User: The target is a DUF3060 domain-containing protein from Mycobacterium sp. ITM-2017-0098.

Target sequence: MCNQGAVSVSGVDNTIEIQGSCATVTVSGIENIVTVDSAGTIRASGFDNQITYRSGTPEITESGTGNTVEQG

Starting antibody Fv: VH: QVQLQQSGAELVKPGASVKISCKASGVTFTKDITNWVKQRPGKGLEWIGQIDSDRDTTNYNGKFKGKATLTADKSSSTAYMQLSSLSSEDSAVYFCARYFRPPRGEFEFYWGQGTSVTVSS VL: DIQMTQTTSSLSASLGDRVTISCRASQDITKNLNWYQQKPDGTVKLLIYYTSILYSGVPSRFSGSGSGTDYSLTISNLEQEDIATYFCQQGYDNPLTFGGGTKLEIK

In silico complex, binder last:
């Protein structure tokens, strides 16, 4: 449960589900799959990470290569 | 293997604009992201920005906002960078560095051969 | 912006040597560190991404390590074709930034 907190995901090939509303979600590393209910800011770094947010209008920053942040 | 071909060397006058191309041949991709990098003689590398051809989105190094404009033509697999209001500080070799995600298999990441731009005073 | 520092700008070694090139970031980049090789003719290739993963086709004599702010590239059994300038690059935060490069020469 993310109560306006900051969450970081890193490493390789992780699958993470984050419930609640985050202030910031940061994903770095390789081929991580992250789902979050909503976030104020989503930052993706590294290679081929896939981030899905369910609602809201997050401020999205994509660095690195092949990262995808989409509403799902 | 993907081959990248950048447009040829440019000799231009101060105040002009130049448009550099970076064409990829022979491939089908689900992602195609082009980075542009500046290298002045004897100097390091500077990231200018990137364009995602499928999502039609750009990200710029703030240092190059207003200087560089990135576009792409998905049908020809060609990325472009336009440099405007050229001055001597813009004389450099410019590389495209392209990330490709094929439908199957490992990503591919290649640099073009570089395009030399010389701004004569 | 994240500053990337390669304190050794130039280095000389013999064929068959093991050399290590260092790279330091001004902040933790969580292993989002790539290495590139630029040959004397100007061509550039990706060697290693995410600190230690070899890009396809890169010889196994290249390896990378590090974490946090400190990273290194190691070349074992140095060969003539390894004459090049080596750049580190962080992929953690925009703008993406490069180290100043380390030019490797073989005696």
């Amino acid at each position: 449960m993310c109560n306006q907190g900051a969450v970081s995901v890193s490493g390789v090939d992780n699958t993470i589900e984050i419930q609640g509303s985050c202030a910031t979600v940061t994903v770095s590393g390789i081929e991580n799959i992250v789902t979050v209910d909503s976030a104020g800011t989503i930052r993706a770094s590294g290679f081929d990470n896939q981030i899905t947010y369910r609602s809201g209008t997050p401020e999205i920053t994509e660095s690195g290569t092949g990262n995808t942040v989409e509403q799902g | 293997q993907v081959q990248l071909q950048q447009s040829g060397a440019e000799l231009v006058k101060p105040g002009a604009s130049v448009k550099i191309s970076c064409k990829a041949s022979g491939v089908t991709f689900t992602k195609d992201i082009t980075n542009w990098v500046k290298q002045r003689p004897g100097k390091g590398l500077e990231w200018i920005g990137q364009i995602d051809s499928d999502r039609d989105t750009t990200n710029y190094n703030g240092k190059f906002k207003g200087k560089a404009t990135l576009t792409a033509d998905k049908s020809s697999s060609t990325a472009y960078m336009q440099l405007s209001s050229l001055s001597s500080e813009d004389s450099a070799v410019y590389f495209c560095a392209r990330y490709f995600r094929p439908p199957r298999g490992e990503f591919e990441f290649y640099w073009g051969q570089g395009t030399s731009v010389t701004v004569s005073s | 912006d994240i500053q990337m520092t390669q304190t050794t700008s130039s280095l000389s070694a013999s064929l068959g040597d093991r050399v290590t090139i260092s790279c330091r970031a001004s902040q933790d980049i969580t292993k989002n560190l790539n290495w590139y090789q630029q040959k004397p003719d100007g061509t550039v290739k990706l060697l290693i991404y995410y600190t230690s993963i070899l890009y396809s086709g890169v010889p196994s004599r290249f390896s990378g390590s590090g974490s946090g702010t400190d990273y290194s590239l190691t070349i074992s059994n140095l060969e003539q074709e390894d004459i090049a300038t080596y750049f580190c690059q962080q992929g953690y935060d925009n703008p993406l930034t490069f180290g100043g490069g380390t030019k490797l020469e073989i005696k």

Model: All structures and binding effects here come from computational prediction, not laboratory measurement.

User: Numbering runs sequentially along each chain, and residues without VH or VL are the target's. VH R55 forms a salt bridge with E62, while VL Y92 touches S28 and hydrogen-bonds to S45 through its backbone. Is VH R55Y + VL Y92S bad news for binding?

Model: Yes, the prediction is very bad news. No reliable pose emerges, so losing the charge, the ring or both could be responsible. The starting design remains the template, the best so far, on which each candidate builds.

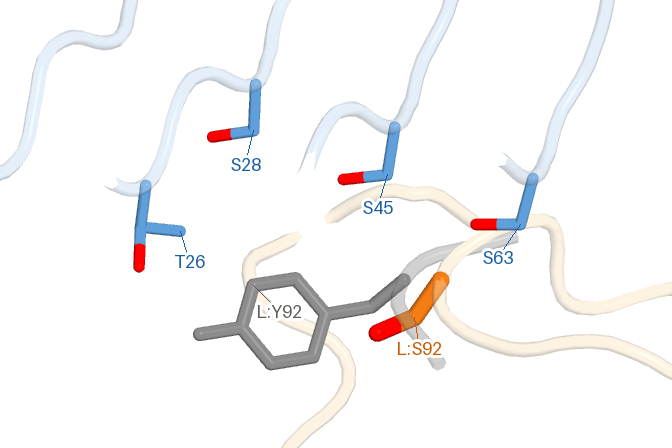
VL Y92S near T26, S28, S45 and S63, with the old side chain gray, the new orange and target residues blue. The close-ups each come from a single predicted structure, whose polar contacts are dashed; the text goes by what most predictions agree on, which may be fewer bonds.

User: VL Y50 lies against V12, G29 and I30 and hydrogen-bonds to the G11 backbone. Assume VH R55L + VL Y50W is introduced. Is binding predicted to drop?

Model: Yes, it is predicted to drop, and the pose is uncertain. Leucine cannot pair with E62, and tryptophan may be too bulky.

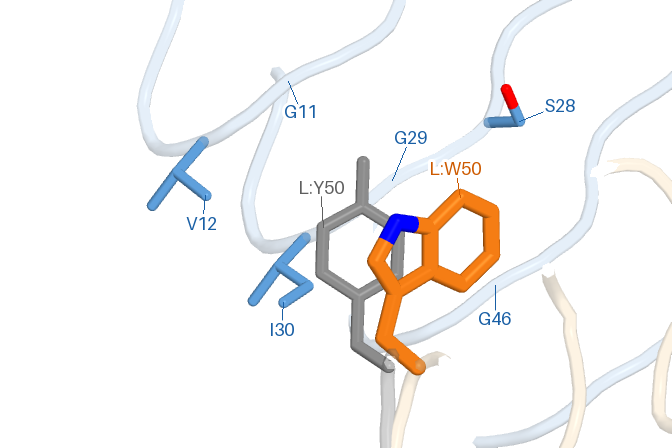
VL Y50W beside G11, V12, G29 and I30.

User: VH K31 hydrogen-bonds to the G66 backbone. Is VH K31Y + VL Y50W likely to make the binder stickier?

Model: No, it is predicted to be far less sticky, again without a dependable pose. Suspicion falls on the recurring tryptophan, though neither candidate isolates it.

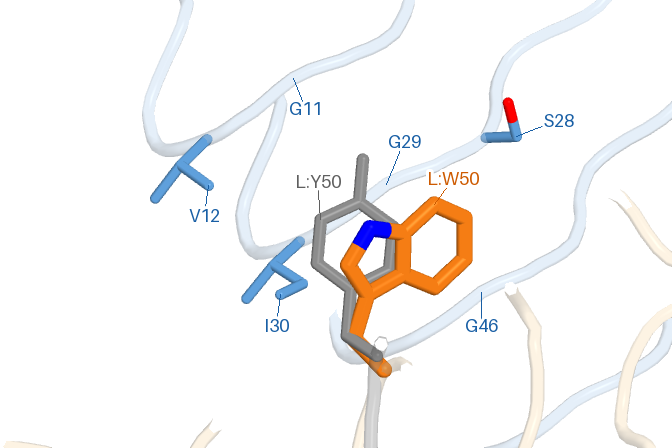
VL Y50W with G11, V12, S28, G29, I30 and G46.

User: VL N32 hydrogen-bonds to the G46 backbone, VL Y49 touches I30 and F47, and VL Y92 meets S28 and S45. Does VL N32D + Y49M + Y92F make the binder stickier?

Model: No, it is modelled as about equally sticky, so the template stays. Aspartate adds a bond to S45, methionine keeps both contacts, and phenylalanine shifts to R43 and S63. Losses elsewhere, including the bond from VL N94 to S63, may offset the gains.

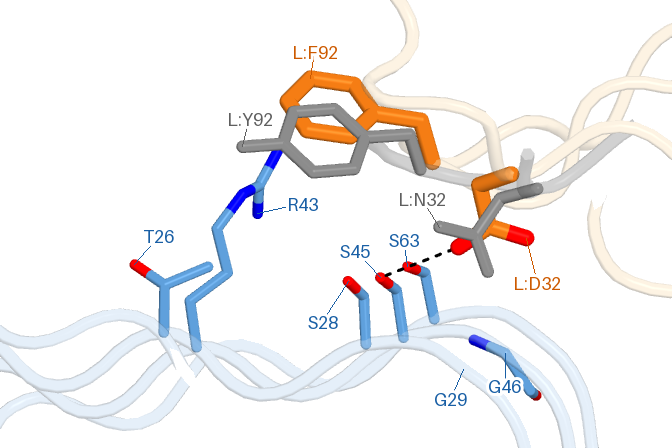
VL Y92F + N32D near S28, R43, S45, G46 and S63.

User: Next to VL Y92, VL D93 forms a salt bridge with R43. Explain briefly how VL Y92H + D93N changes binding.

Model: It leaves predicted binding about as is and is not kept. Both new residues hydrogen-bond to R43, perhaps compensating for the salt bridge.

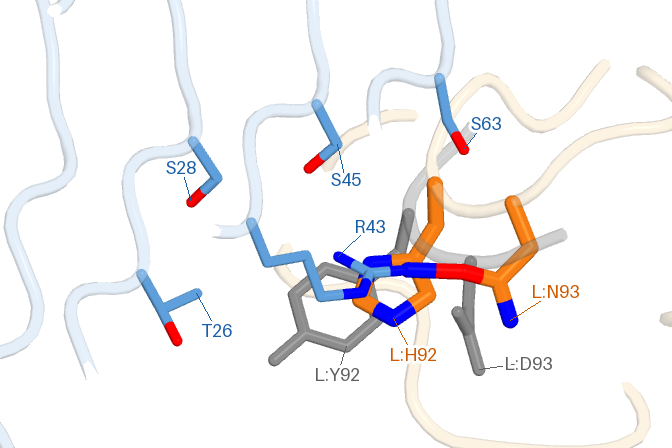
VL Y92H + D93N near S28, R43 and S45.

User: VL G91 only grazes S45, G46, S63 and G64, while VL N94 touches S63 and bonds to it through its backbone. How does VL G91H + N94W fare against the template?

Model: It fares better in the prediction and becomes the template. Histidine contacts F47 and G64, hydrogen-bonds to T65 and pairs backbone to backbone with G46. Tryptophan retains S63 and adds E62 and the G64 backbone. Either larger side chain may fill unused space.

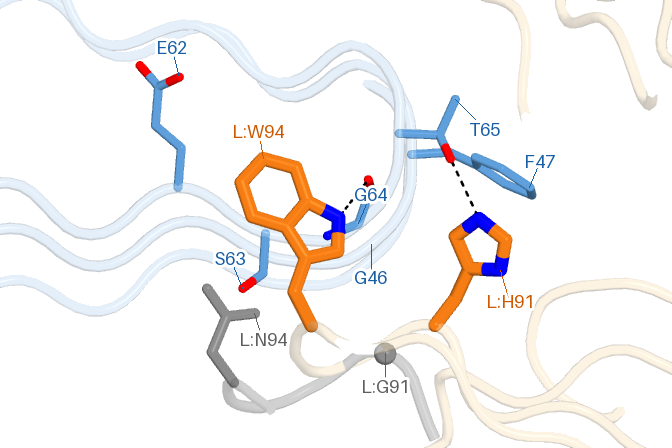
VL G91H + N94W among G46, F47, E62, S63, G64 and T65.

User: VH R55 now reaches E62, N67 and T68, and VL D93 hydrogen-bonds to S63. Is VH R55K + VL H91Y + VL D93S, which also replaces that histidine, bad news?

Model: Yes, it's bad news for predicted binding. Lysine keeps E62 and N67 but loses T68, tyrosine loses G64 and T65, and serine hardly reaches the target. These small losses may add up.

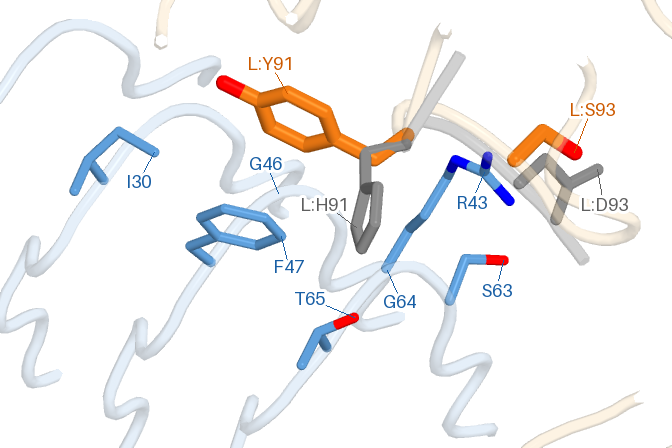
VL H91Y + D93S near R43, G46, F47, S63 and T65.

User: VH F100 has no steady target contact, VL W94 spans E62 to G64, and VL L96 skims G64 and T65. Assume VH F100G + VL W94N + VL L96F is introduced. Is binding predicted to drop?

Model: Yes, it is predicted to drop. The new phenylalanine rests on S63 and G64, but asparagine only brushes S63, and VL D93 loses its bond there. Glycine might also loosen CDR-H3.

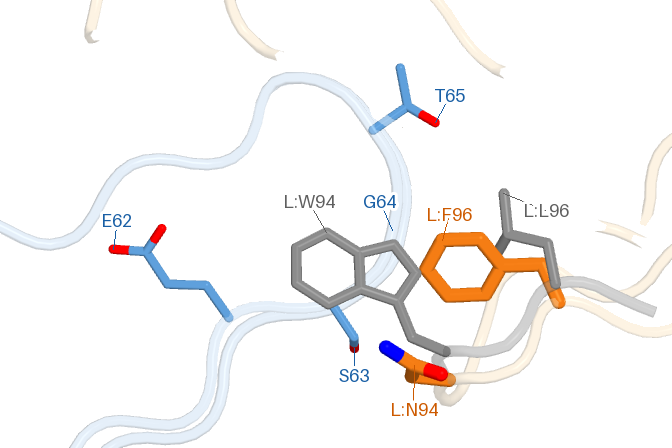
VL W94N + L96F beside E62, S63, G64 and T65.

User: VH Y99 contacts F47, D48 and T65 and hydrogen-bonds to D48. VL Y50 covers G11, V12, G29 and I30. Is VH Y99F + VL Y50L likely to make the binder stickier?

Model: No, stickiness is expected to be about unchanged, and the template stays. The hydrogen bonds to D48 and G11 go, as does the V12 contact, but most packing survives, suggesting neither hydroxyl is essential.

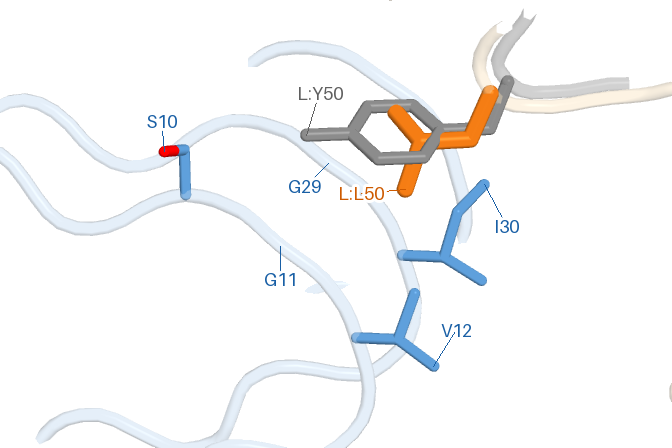
VL Y50L beside G11, V12, G29 and I30.

User: VL H91 engages G46, F47, G64 and T65, while VL L96 sits at the edge of contact. Does VL H91G + L96F make the binder stickier?

Model: No, it is computed to be about equally sticky and is not adopted. Glycine gives up the histidine's contacts, while phenylalanine settles against G64, possibly making up for them.

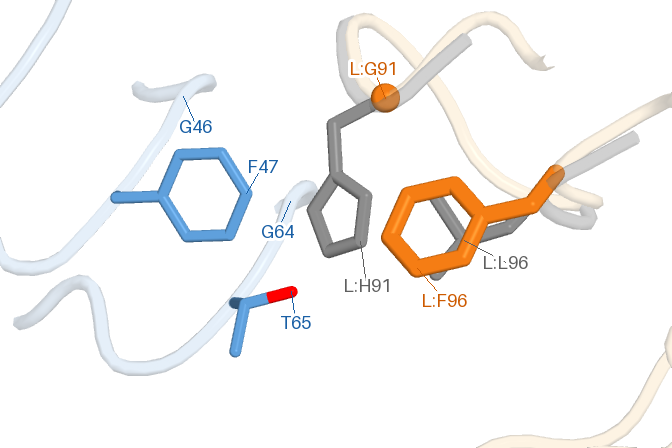
VL H91G + L96F near G46, F47, G64 and T65.

User: VL N32 now hydrogen-bonds to the G29 backbone, and VL W94 still spans E62 to G64. Explain how VL N32L + W94N changes binding.

Model: It boosts predicted binding, giving a new template. Leucine lies across S28, G29, S45 and G46, while the restored asparagine holds S63 and the G64 backbone. Those small serines and glycines plausibly leave a shallow surface that a nonpolar side chain covers well.

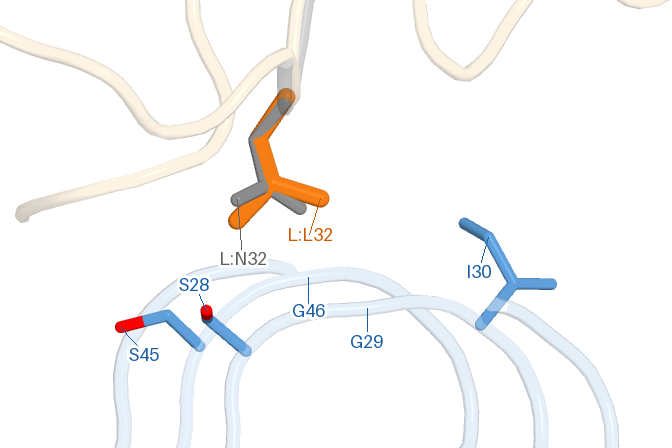
VL N32L with S28, G29, S45 and G46.

User: VH G105 makes no lasting contact, VL N34 touches F47, and VL D93 bonds to R43 and S63. How does VH G105R + VL N34T + VL D93Q fare?

Model: It is predicted to fare better, and all three edits carry forward. The contacts don't explain why: arginine finds no steady partner, threonine and glutamine scarcely meet the target, and VL H91 loses G64 and T65.

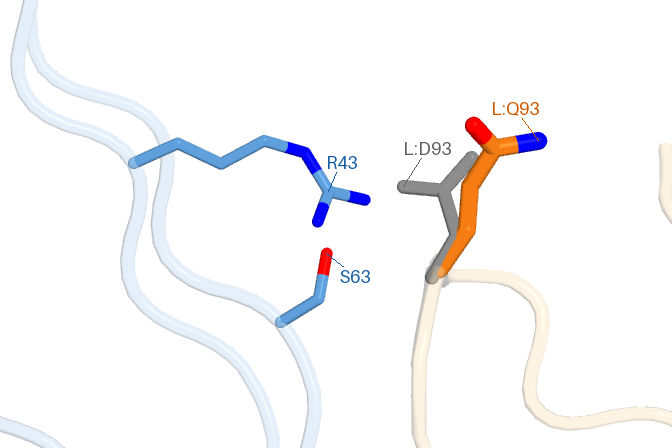
VL D93Q near R43 and S63.

User: VH I33 touches T65, VL L32 covers its serine and glycine patch, and VL L96 meets G64. Is VH I33Y + VL L32V + VL L96F bad news?

Model: Yes, very bad news for modelled binding. Tyrosine adds G66 and phenylalanine adds S63, but valine retains only G46, and VH R55 loses N67 and T68. Valine may be too short, and the rings may displace their neighbours.

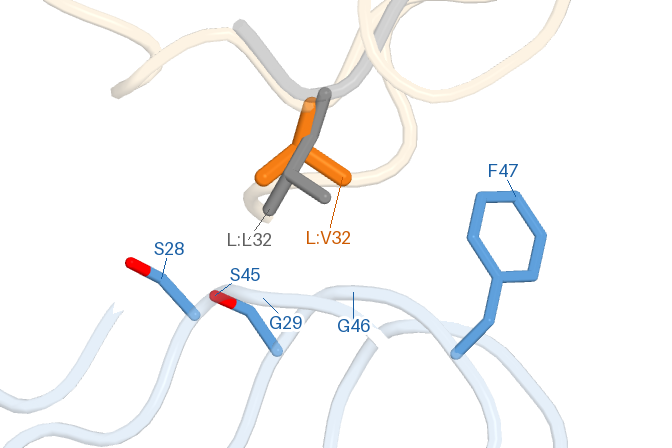
VL L32V beside S28, G29, S45 and G46.

User: VH Q50 hydrogen-bonds to the G64 backbone, VH N59 has no stable contact, and VH Y99 still bonds to D48. Assume VH Q50N + N59K + Y99F is introduced. Is binding predicted to drop?

Model: No, it's predicted to rise, and this candidate becomes the template. Asparagine keeps the G64 bond, and phenylalanine stays against F47, D48 and T65 without the hydrogen bond. Lysine just approaches E62 and may add charge attraction, but no single edit can take the credit.

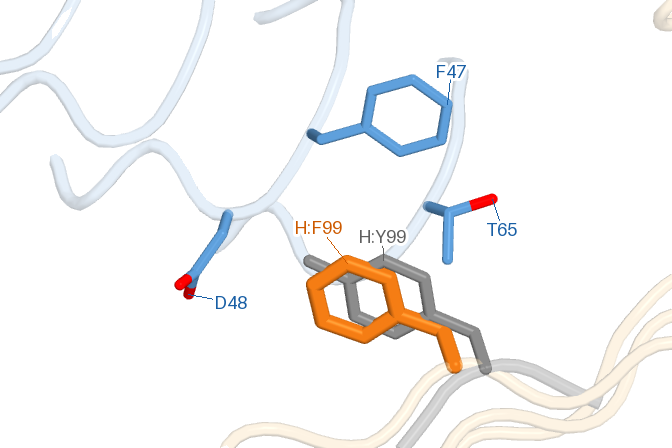
VH Y99F with F47, D48 and T65.

User: VL Y50 contacts G11, V12 and I30. VL Y92 now leans on R43 and hydrogen-bonds to R43 and S45. Is VL Y50D + Y92H likely to make the binder stickier?

Model: No, it is expected to be far less sticky. Aspartate keeps only I30, and histidine makes only glancing contact. Since an earlier candidate tolerates VL Y92H, a charge against the nonpolar patch seems the likelier cause.

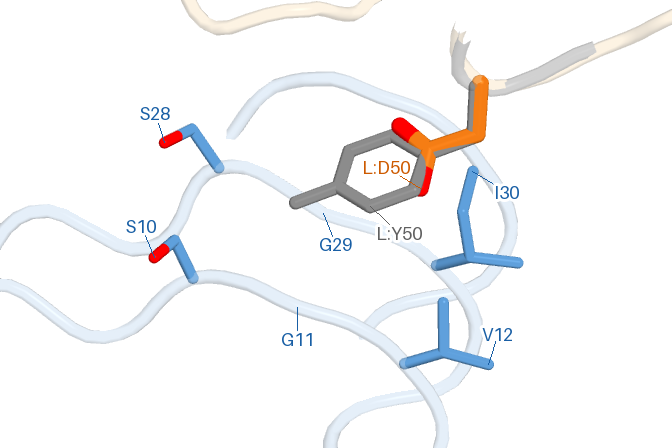
VL Y50D beside G11, V12 and I30.

User: VH F99 sits against F47, D48 and T65, and VL Y92 against R43. Does VH F99L + VL Y92R make the binder stickier?

Model: No, it is modelled as less sticky. Leucine loses D48, the new arginine leaves R43, and VH R101 loses its salt bridge with E31. Repulsion from R43 and reduced packing could both contribute.

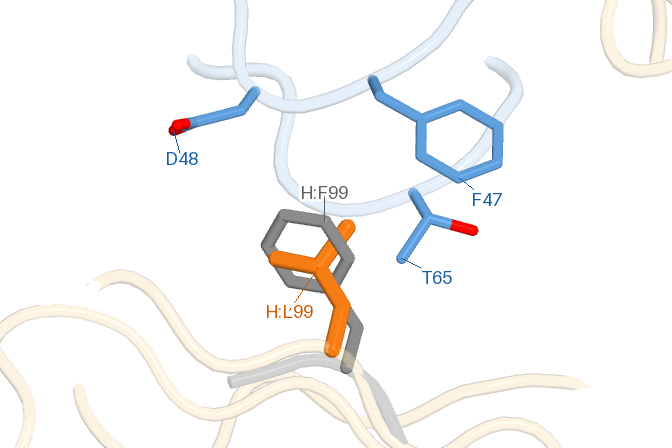
VH F99L with F47, D48 and T65.

User: VH F107 only brushes E31, while VH F99 and VL L32 pack as before. Explain how VH F99Y + VH F107R + VL L32N changes binding.

Model: It erodes predicted binding, although arginine forms salt bridges with D13 and E31, tyrosine regains its D48 bond, and asparagine bonds to S28 and G29. Polar groups must shed water to pair, so these bonds may not repay the lost leucine packing.

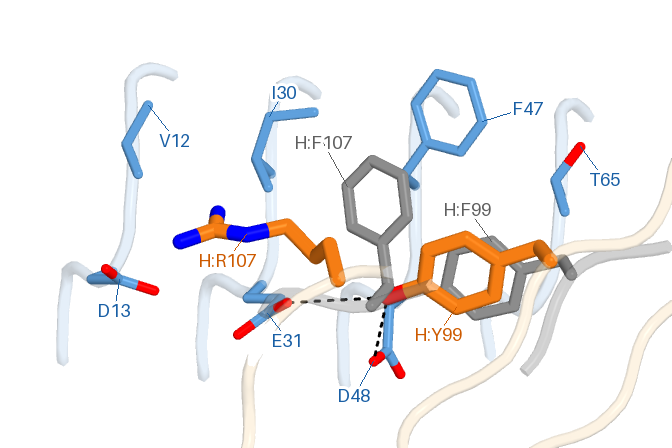
VH F99Y + F107R near D13, I30, E31, F47, D48 and T65.

User: Which design is best overall, and what does this target want?

Model: The best carries VH Q50N + N59K + Y99F + G105R and VL N32L + N34T + G91H + D93Q. It is predicted to bind far better than the start, with a confidently modelled interface.

Its sequence: VH: QVQLQQSGAELVKPGASVKISCKASGVTFTKDITNWVKQRPGKGLEWIGNIDSDRDTTKYNGKFKGKATLTADKSSSTAYMQLSSLSSEDSAVYFCARFFRPPRREFEFYWGQGTSVTVSS VL: DIQMTQTTSSLSASLGDRVTISCRASQDITKLLTWYQQKPDGTVKLLIYYTSILYSGVPSRFSGSGSGTDYSLTISNLEQEDIATYFCQQHYQNPLTFGGGTKLEIK

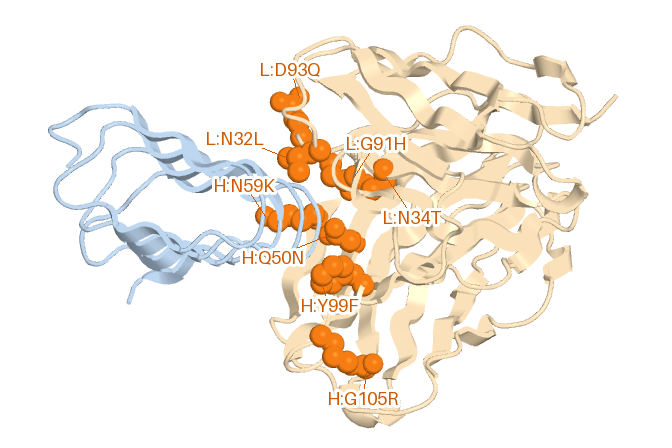
The final complex, with the target pale blue, the binder pale orange and side chains that differ from the start as orange spheres.

The predictions favor nonpolar cover for the target's small and hydrophobic residues: leucine at VL 32 across S28, G29, S45 and G46, an aromatic ring at VH 99 against F47, and tyrosine at VL 50 over G11 and I30, where leucine also appears tolerable. Around these, the favored design sets positive VH K31, VH R55 and VH R101 against acidic D48, E62 and E31. VL Y92 lies on R43, while VL H91, VL N94 and VH N50 hydrogen-bond to the loop backbone at G46 and G64.

The predictions disfavor candidates with tryptophan or aspartate at VL 50, valine or a return to asparagine at VL 32, serine or arginine at VL 92, leucine at VH 99, or a replacement for VH R55. Each of these comes with other edits, so individual blame is an inference. Overall, they favor preserving close packing over trading it for extra polar bonds.